The target is a type II toxin-antitoxin system PemK/MazF family toxin from Alicyclobacillaceae.

Target sequence: MSLTNLIQSSMYDTREFAFGSVWTITDELVGIPDADRDGSRVIHPIRVVLVVSNNQTNADPLTPIISIAPLSHRVGCIAYGDVPLSPDRDGVRTKSIVRTRLIQPALKADLLKHVATISEDACEEVLLMIEEFFGLELPEE

Starting minibinder: SDEDIYNAIAQKAEEFLEPGDEVMFEYIASEALTQFIQDNPEYDNDEFEREGYEYILQYLKEYKEANQ

Here is the predicted structure of the unmutated complex.
Amino acid sequence: MSLTNLIQSSMYDTREFAFGSVWTITDELVGIPDADRDGSRVIHPIRVVLVVSNNQTNADPLTPIISIAPLSHRVGCIAYGDVPLSPDRDGVRTKSIVRTRLIQPALKADLLKHVATISEDACEEVLLMIEEFFGLELPEE
Amino acid sequence: SDEDIYNAIAQKAEEFLEPGDEVMFEYIASEALTQFIQDNPEYDNDEFEREGYEYILQYLKEYKEANQ
Repeated sequence: MSLTNLIQSSMYDTREFAFGSVWTITDELVGIPDADRDGSRVIHPIRVVLVVSNNQTNADPLTPIISIAPLSHRVGCIAYGDVPLSPDRDGVRTKSIVRTRLIQPALKADLLKHVATISEDACEEVLLMIEEFFGLELPEE
Repeated sequence: SDEDIYNAIAQKAEEFLEPGDEVMFEYIASEALTQFIQDNPEYDNDEFEREGYEYILQYLKEYKEANQ
């Protein structure tokens, strides 16, 4: 698919890709680099991801690409930068963690279904972890 | 048996179905199976997940057809 075709698809996509929205995507399209490399990744039909690009990018009809972070249900394996989500607070069906260290590109067209929007508190935690990861946290005065 | 387990998981997932949910049956099947595995980690293996997903997904599709 050419870049021109991807831009045209994005221009006609009327769905909202808000920061903090949770979507399904075909599992194969999500990279989990260490598990992929050693063959330990369990193949799932779909994966759940969080949109983590800013809303100006998300809403831009000329931009077919957004940033996502995968969710993992392995909540006992939390690592630095992971953000826990709960069904009661965040609307997910299963306790999950957001793997912010696995932020990666995705096509808007590859997102299948919107299944949740996480809480403002969870959004703040995610944003903090991403800012720290990119070195964007400014020193306080 | 595993089939009895899959059927129990599918019946629980069916309990929360709403009109129009057929567009999300893949997600619903996957999440129901994942919840069971979180509660029963002895079933955390590739064969159980793959077979269970297919069984639950098919159950939801047949339920919808039977109730239309």

All structures and outcomes here come from computed predictions rather than measurements.

## Trial 1: Glu26

Does p.Glu26Gln leave binding intact? Yes, and it is predicted to improve it. In the binder's second helix, Glu26 only grazes target Ile46, whereas Gln26 rests against it, perhaps because a neutral amide better suits a hydrophobic neighbour. Among other changes, binder Asp21 gains a salt bridge to target Lys113. This variant becomes the reference.

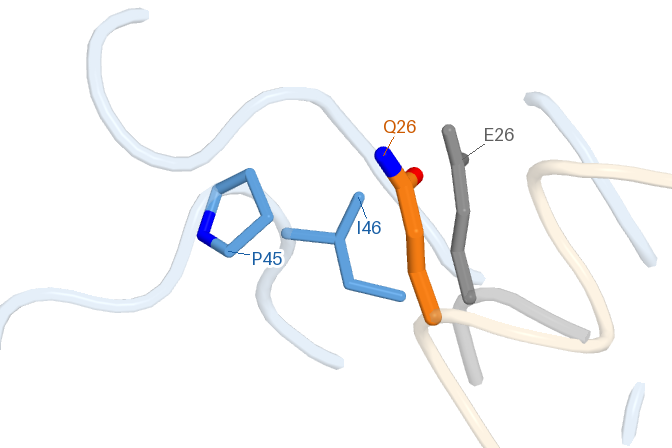
The p.Glu26Gln site, with the old side chain gray, the new one orange, and target Pro45 and Ile46 blue. Each close-up shows one of several predicted models, with close polar atoms joined by dashes; the description keeps to bonds found in a majority of the models.

## Trial 2: Phe16

Is p.Phe16Asn an improvement over the reference? No, it is a large predicted step backward. Phe16, in the binder's first helix, lies against target Arg93; with asparagine, no reliable binding arrangement emerges. The ring may support that contact or the binder's own fold.

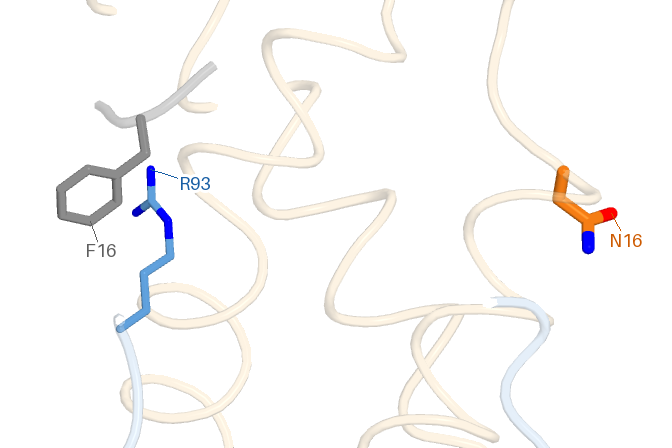
The p.Phe16Asn variant overlaid on the earlier pose, beside target Arg93.

## Trial 3: Glu54

After p.Glu54Gln, how well does the binder bind? Much better, by prediction, and this becomes the reference. Neither side chain at this third-helix position touches the target steadily, so direct contacts do not explain the gain. Elsewhere, binder Val23, Ile28 and Gln35 settle against target Ile46, Arg93 and Thr94, respectively, while binder Phe16 leaves Arg93.

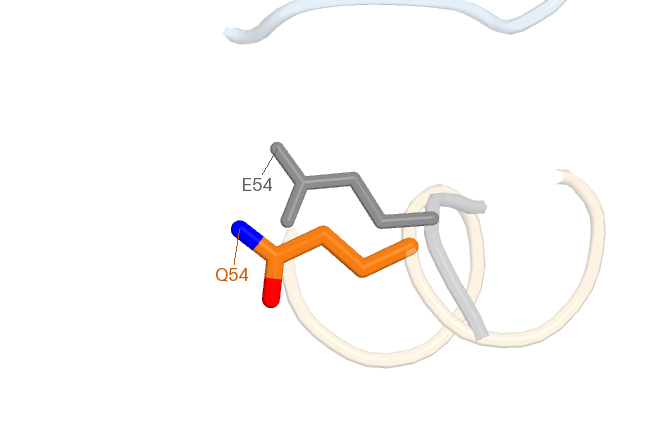
The p.Glu54Gln site, with the old binder overlaid on the new pose and no target residue close enough to draw.

## Trial 4: Asp21

In which direction does p.Asp21Glu push predicted binding? Sharply downward. Asp21, in a binder loop, pairs with target Lys113, but the glutamate variant cannot be placed with confidence. Since the charge is unchanged, side-chain length or loop shape probably matters.

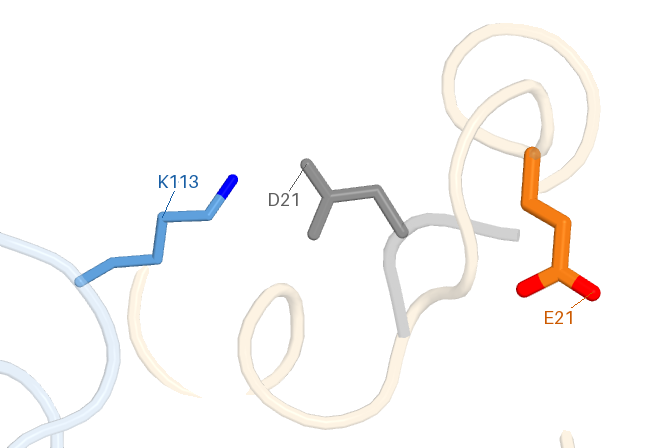
The p.Asp21Glu variant overlaid on the earlier pose, beside target Lys113.

## Trial 5: Glu31

Does p.Glu31Met leave binding intact? No, it badly impairs predicted binding. Glu31, in the binder's second helix, leans on target Arg93 and hydrogen-bonds to Thr94. Methionine touches target Arg93 and His73 but loses the hydrogen bond, which added packing apparently cannot replace.

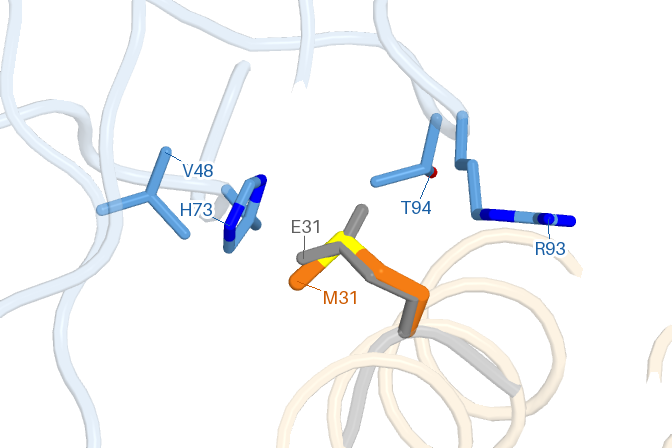
The p.Glu31Met site with target Val48, His73, Arg93 and Thr94.

## Trial 6: Leu57

Is p.Leu57Tyr an improvement over the reference? No, predicted binding is far worse. Leu57, in the binder's third helix, sits against target Pro45, while tyrosine finds no lasting contact. The salt bridge from binder Asp46 to target Arg74 also disappears. The rigid, bulky ring may fit poorly here.

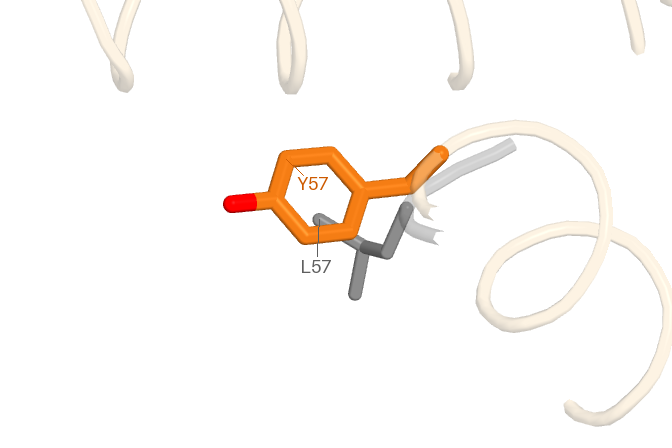
The p.Leu57Tyr site, with the old binder overlaid on the new pose and no target residue within drawing range.

## Trial 7: Asp21, Gln38 and Leu57

After p.Asp21Lys, p.Gln38Asp and p.Leu57Val, how well does the binder bind? Far less well, by prediction, and its placement is uncertain. In the reference, Asp21 pairs with target Lys113, Gln38 hydrogen-bonds to the target backbone at His73 and Lys95, and Leu57 meets target Pro45. Charge reversal and shortened reach could each hurt, but their effects cannot be separated here.

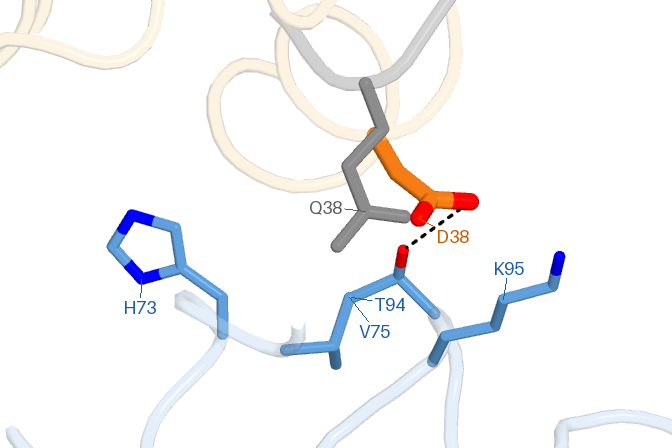
The p.Gln38Asp site with target His73, Val75, Thr94 and Lys95.

## Trial 8: Gln38

In which direction does p.Gln38Tyr push predicted binding? Steeply downward. From the binder's second helix, Gln38 links the backbones of target His73 and Lys95; tyrosine yields no dependable complex. Glutamine's amide can both donate and accept hydrogen bonds, in a geometry the ring probably cannot copy.

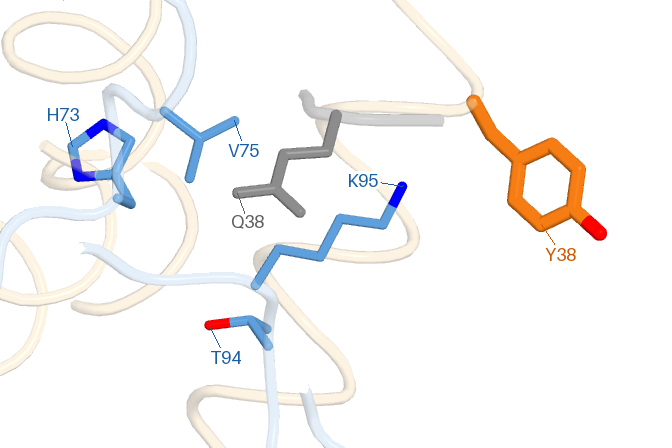
The p.Gln38Tyr variant overlaid on the earlier pose, with target His73, Val75, Thr94 and Lys95.

## Trial 9: Ile9, Pro19 and Thr34

Do p.Ile9Val, p.Pro19Glu and p.Thr34Ile leave binding intact? Yes, together they improve predicted binding, and all enter the reference. Binder positions 9 and 19, in the first helix, make no persistent target contact before or after. In the second helix, Ile34 touches target His73 and Thr94, as threonine does. More hydrophobic packing or removing a helical proline might help, but no single mutation can take the credit.

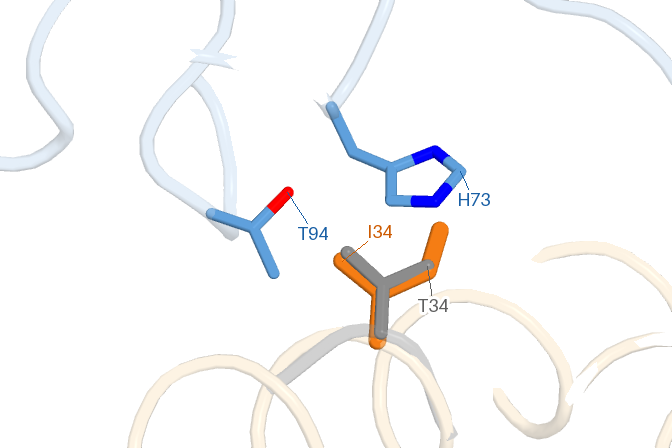
The p.Thr34Ile site with target His73 and Thr94.

## Trial 10: Val23, Glu31 and Tyr53

Is the variant with p.Val23Ala, p.Glu31Ser and p.Tyr53Asn an improvement? No, it is a major predicted setback. Binder Ala23 still meets target Leu112 and Lys113. Binder Ser31 keeps target Arg93 but loses the Thr94 hydrogen bond. Binder Asn53 keeps target Pro45 and bonds to Ile43's backbone, but gives up Val42 and His44. Any of these smaller side chains could be responsible.

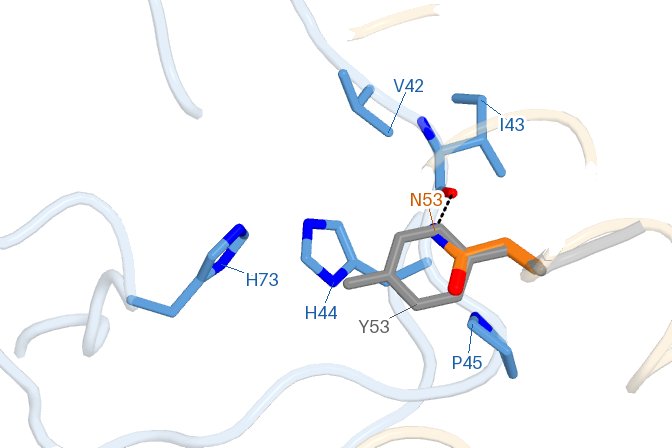
The p.Tyr53Asn site with target Val42, Ile43, His44, Pro45 and His73.

## Trial 11: Asp21

After p.Asp21Ser, how well does the binder bind? It is expected to bind much less well. Serine loses the loop's salt bridge to target Lys113 and makes no stable contact. Binder Glu19 pairs with that lysine instead, while binder Asp46 and Glu49 lose their bridges to target Arg74. Where the negative charge sits seems to matter.

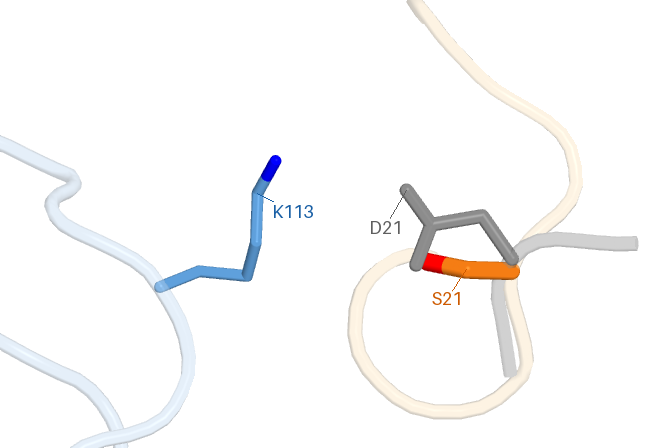
The p.Asp21Ser site with target Lys113.

## Trial 12: Leu57

In which direction does p.Leu57Met push predicted binding? It stays about level, so the reference keeps leucine. Methionine preserves the contact with target Pro45 and adds Ile43. A flexible hydrophobic chain seems to fit where tyrosine does not.

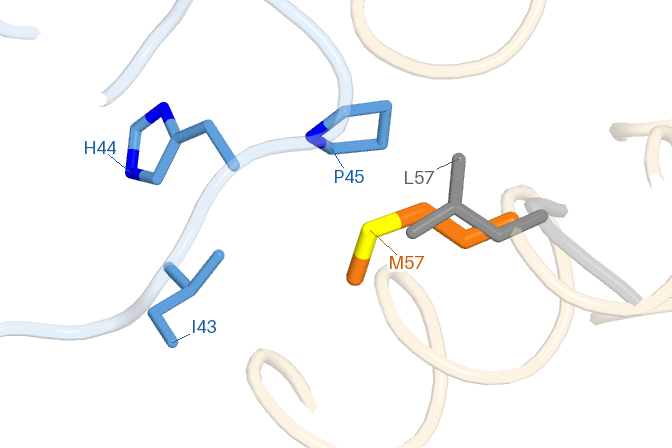
The p.Leu57Met site with target Ile43, His44 and Pro45.

## Trial 13: Glu49

Does p.Glu49Ile leave binding intact? Yes, predicted binding is essentially untouched, and the reference stands. Glu49, in the binder's third helix, touches target Val42, hydrogen-bonds to His73 and forms a salt bridge with Arg74. Isoleucine merely brushes the latter two, but binder Asp44 now pairs with target Arg74, which may compensate.

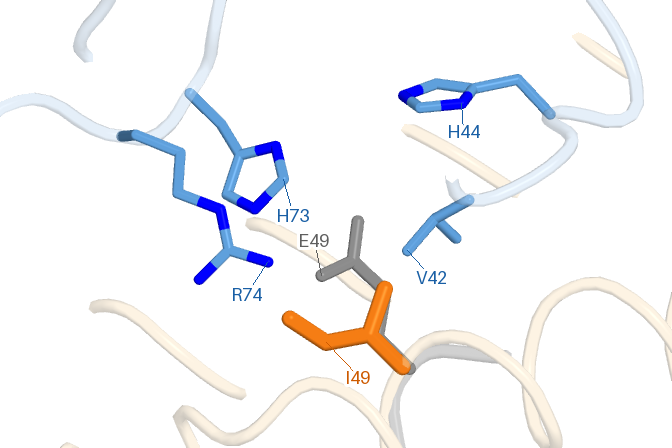
The p.Glu49Ile site with target Val42, His44, His73 and Arg74.

## Trial 14: Tyr27

Is p.Tyr27Lys an improvement over the reference? No, predicted binding falls a long way. Tyr27, in the binder's second helix, covers target Arg93 and the strand residues Thr24, Val48 and Val115. Lysine holds none of these, and the binder shifts position. A positive charge probably suits neither this largely nonpolar patch nor the arginine.

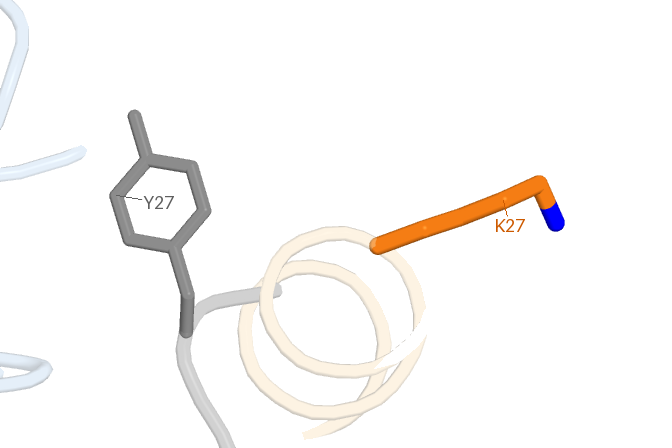
The p.Tyr27Lys site, with the old binder overlaid on the new pose and no target residue near enough to show.

## Trial 15: Tyr27

After p.Tyr27Ile, how well does the binder bind? Far less well than the reference, by prediction. Isoleucine touches target Thr24 and Lys113 but misses Val48, Arg93 and Val115, and binder Glu31 loses its hydrogen bond to target Thr94. Hydrophobicity seems insufficient without the ring's reach and breadth.

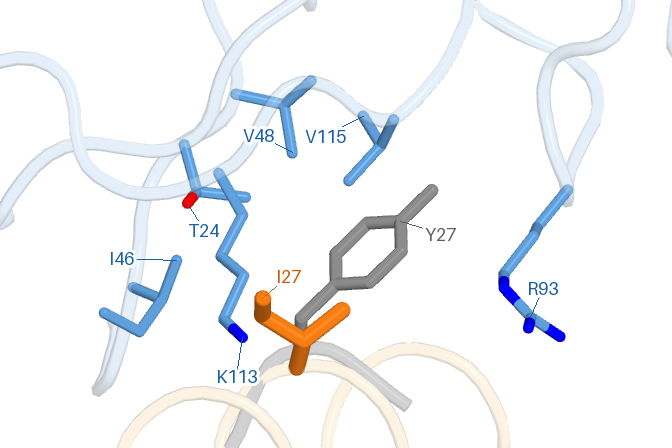
The p.Tyr27Ile site with target Thr24, Ile46, Val48, Arg93, Lys113 and Val115.

## Trial 16: Tyr53

In which direction does p.Tyr53Lys push predicted binding? Strongly downward. Tyr53, in the binder's third helix, lies across the target loop at Val42, His44 and Pro45, whereas lysine finds no steady partner. This loop appears to favor a broad ring over a slender, charged chain.

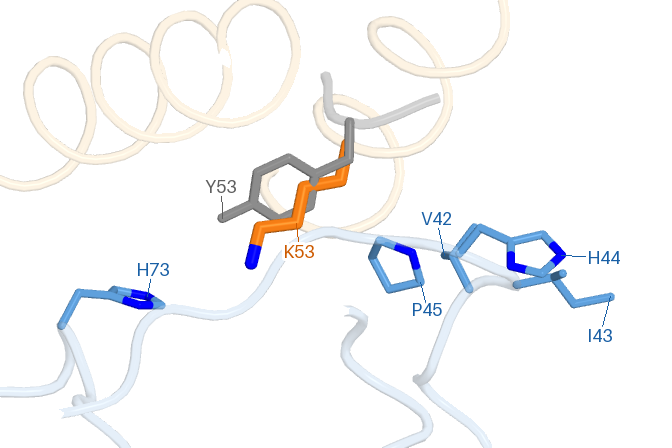
The p.Tyr53Lys site with target Val42, Ile43, His44, Pro45 and His73.

## What the target wants

The best design carries p.Ile9Val, p.Pro19Glu, p.Glu26Gln, p.Thr34Ile and p.Glu54Gln. Its interface is confidently modelled, and it is predicted to bind far better than the starting design.

Final sequence: SDEDIYNAVAQKAEEFLEEGDEVMFQYIASEALIQFIQDNPEYDNDEFEREGYQYILQYLKEYKEANQ

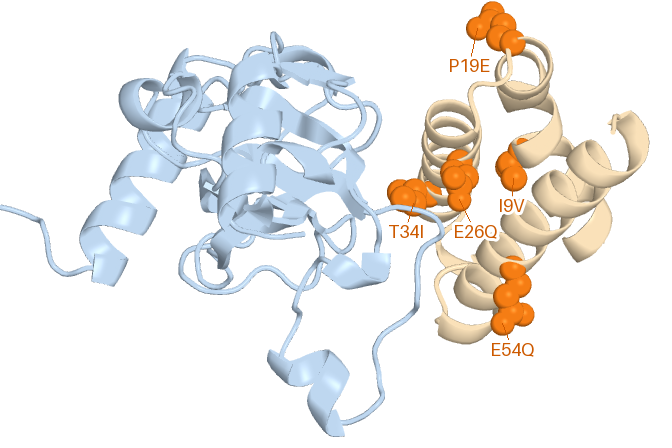
The final complex, with the target pale blue, the binder pale orange and the mutated side chains as orange spheres.

The predictions favor aromatic rings at binder positions 27, over the target's strands and Arg93, and 53, against its Val42 to Pro45 loop. Leucine or methionine suits binder position 57, and glutamine does better than glutamate at 26 and 54. They also favor well-placed polar groups: binder Asp21 for target Lys113, binder Glu31 for target Thr94, and binder Gln38 for the target backbone at His73 and Lys95. Binder position 49 is more forgiving, while Phe16 is worth keeping even without a final target contact.

The predictions argue against replacing the interface tyrosines with smaller or positively charged residues, putting tyrosine at 38 or 57, trading Glu31's hydrogen bond for packing, or altering Asp21, even to glutamate.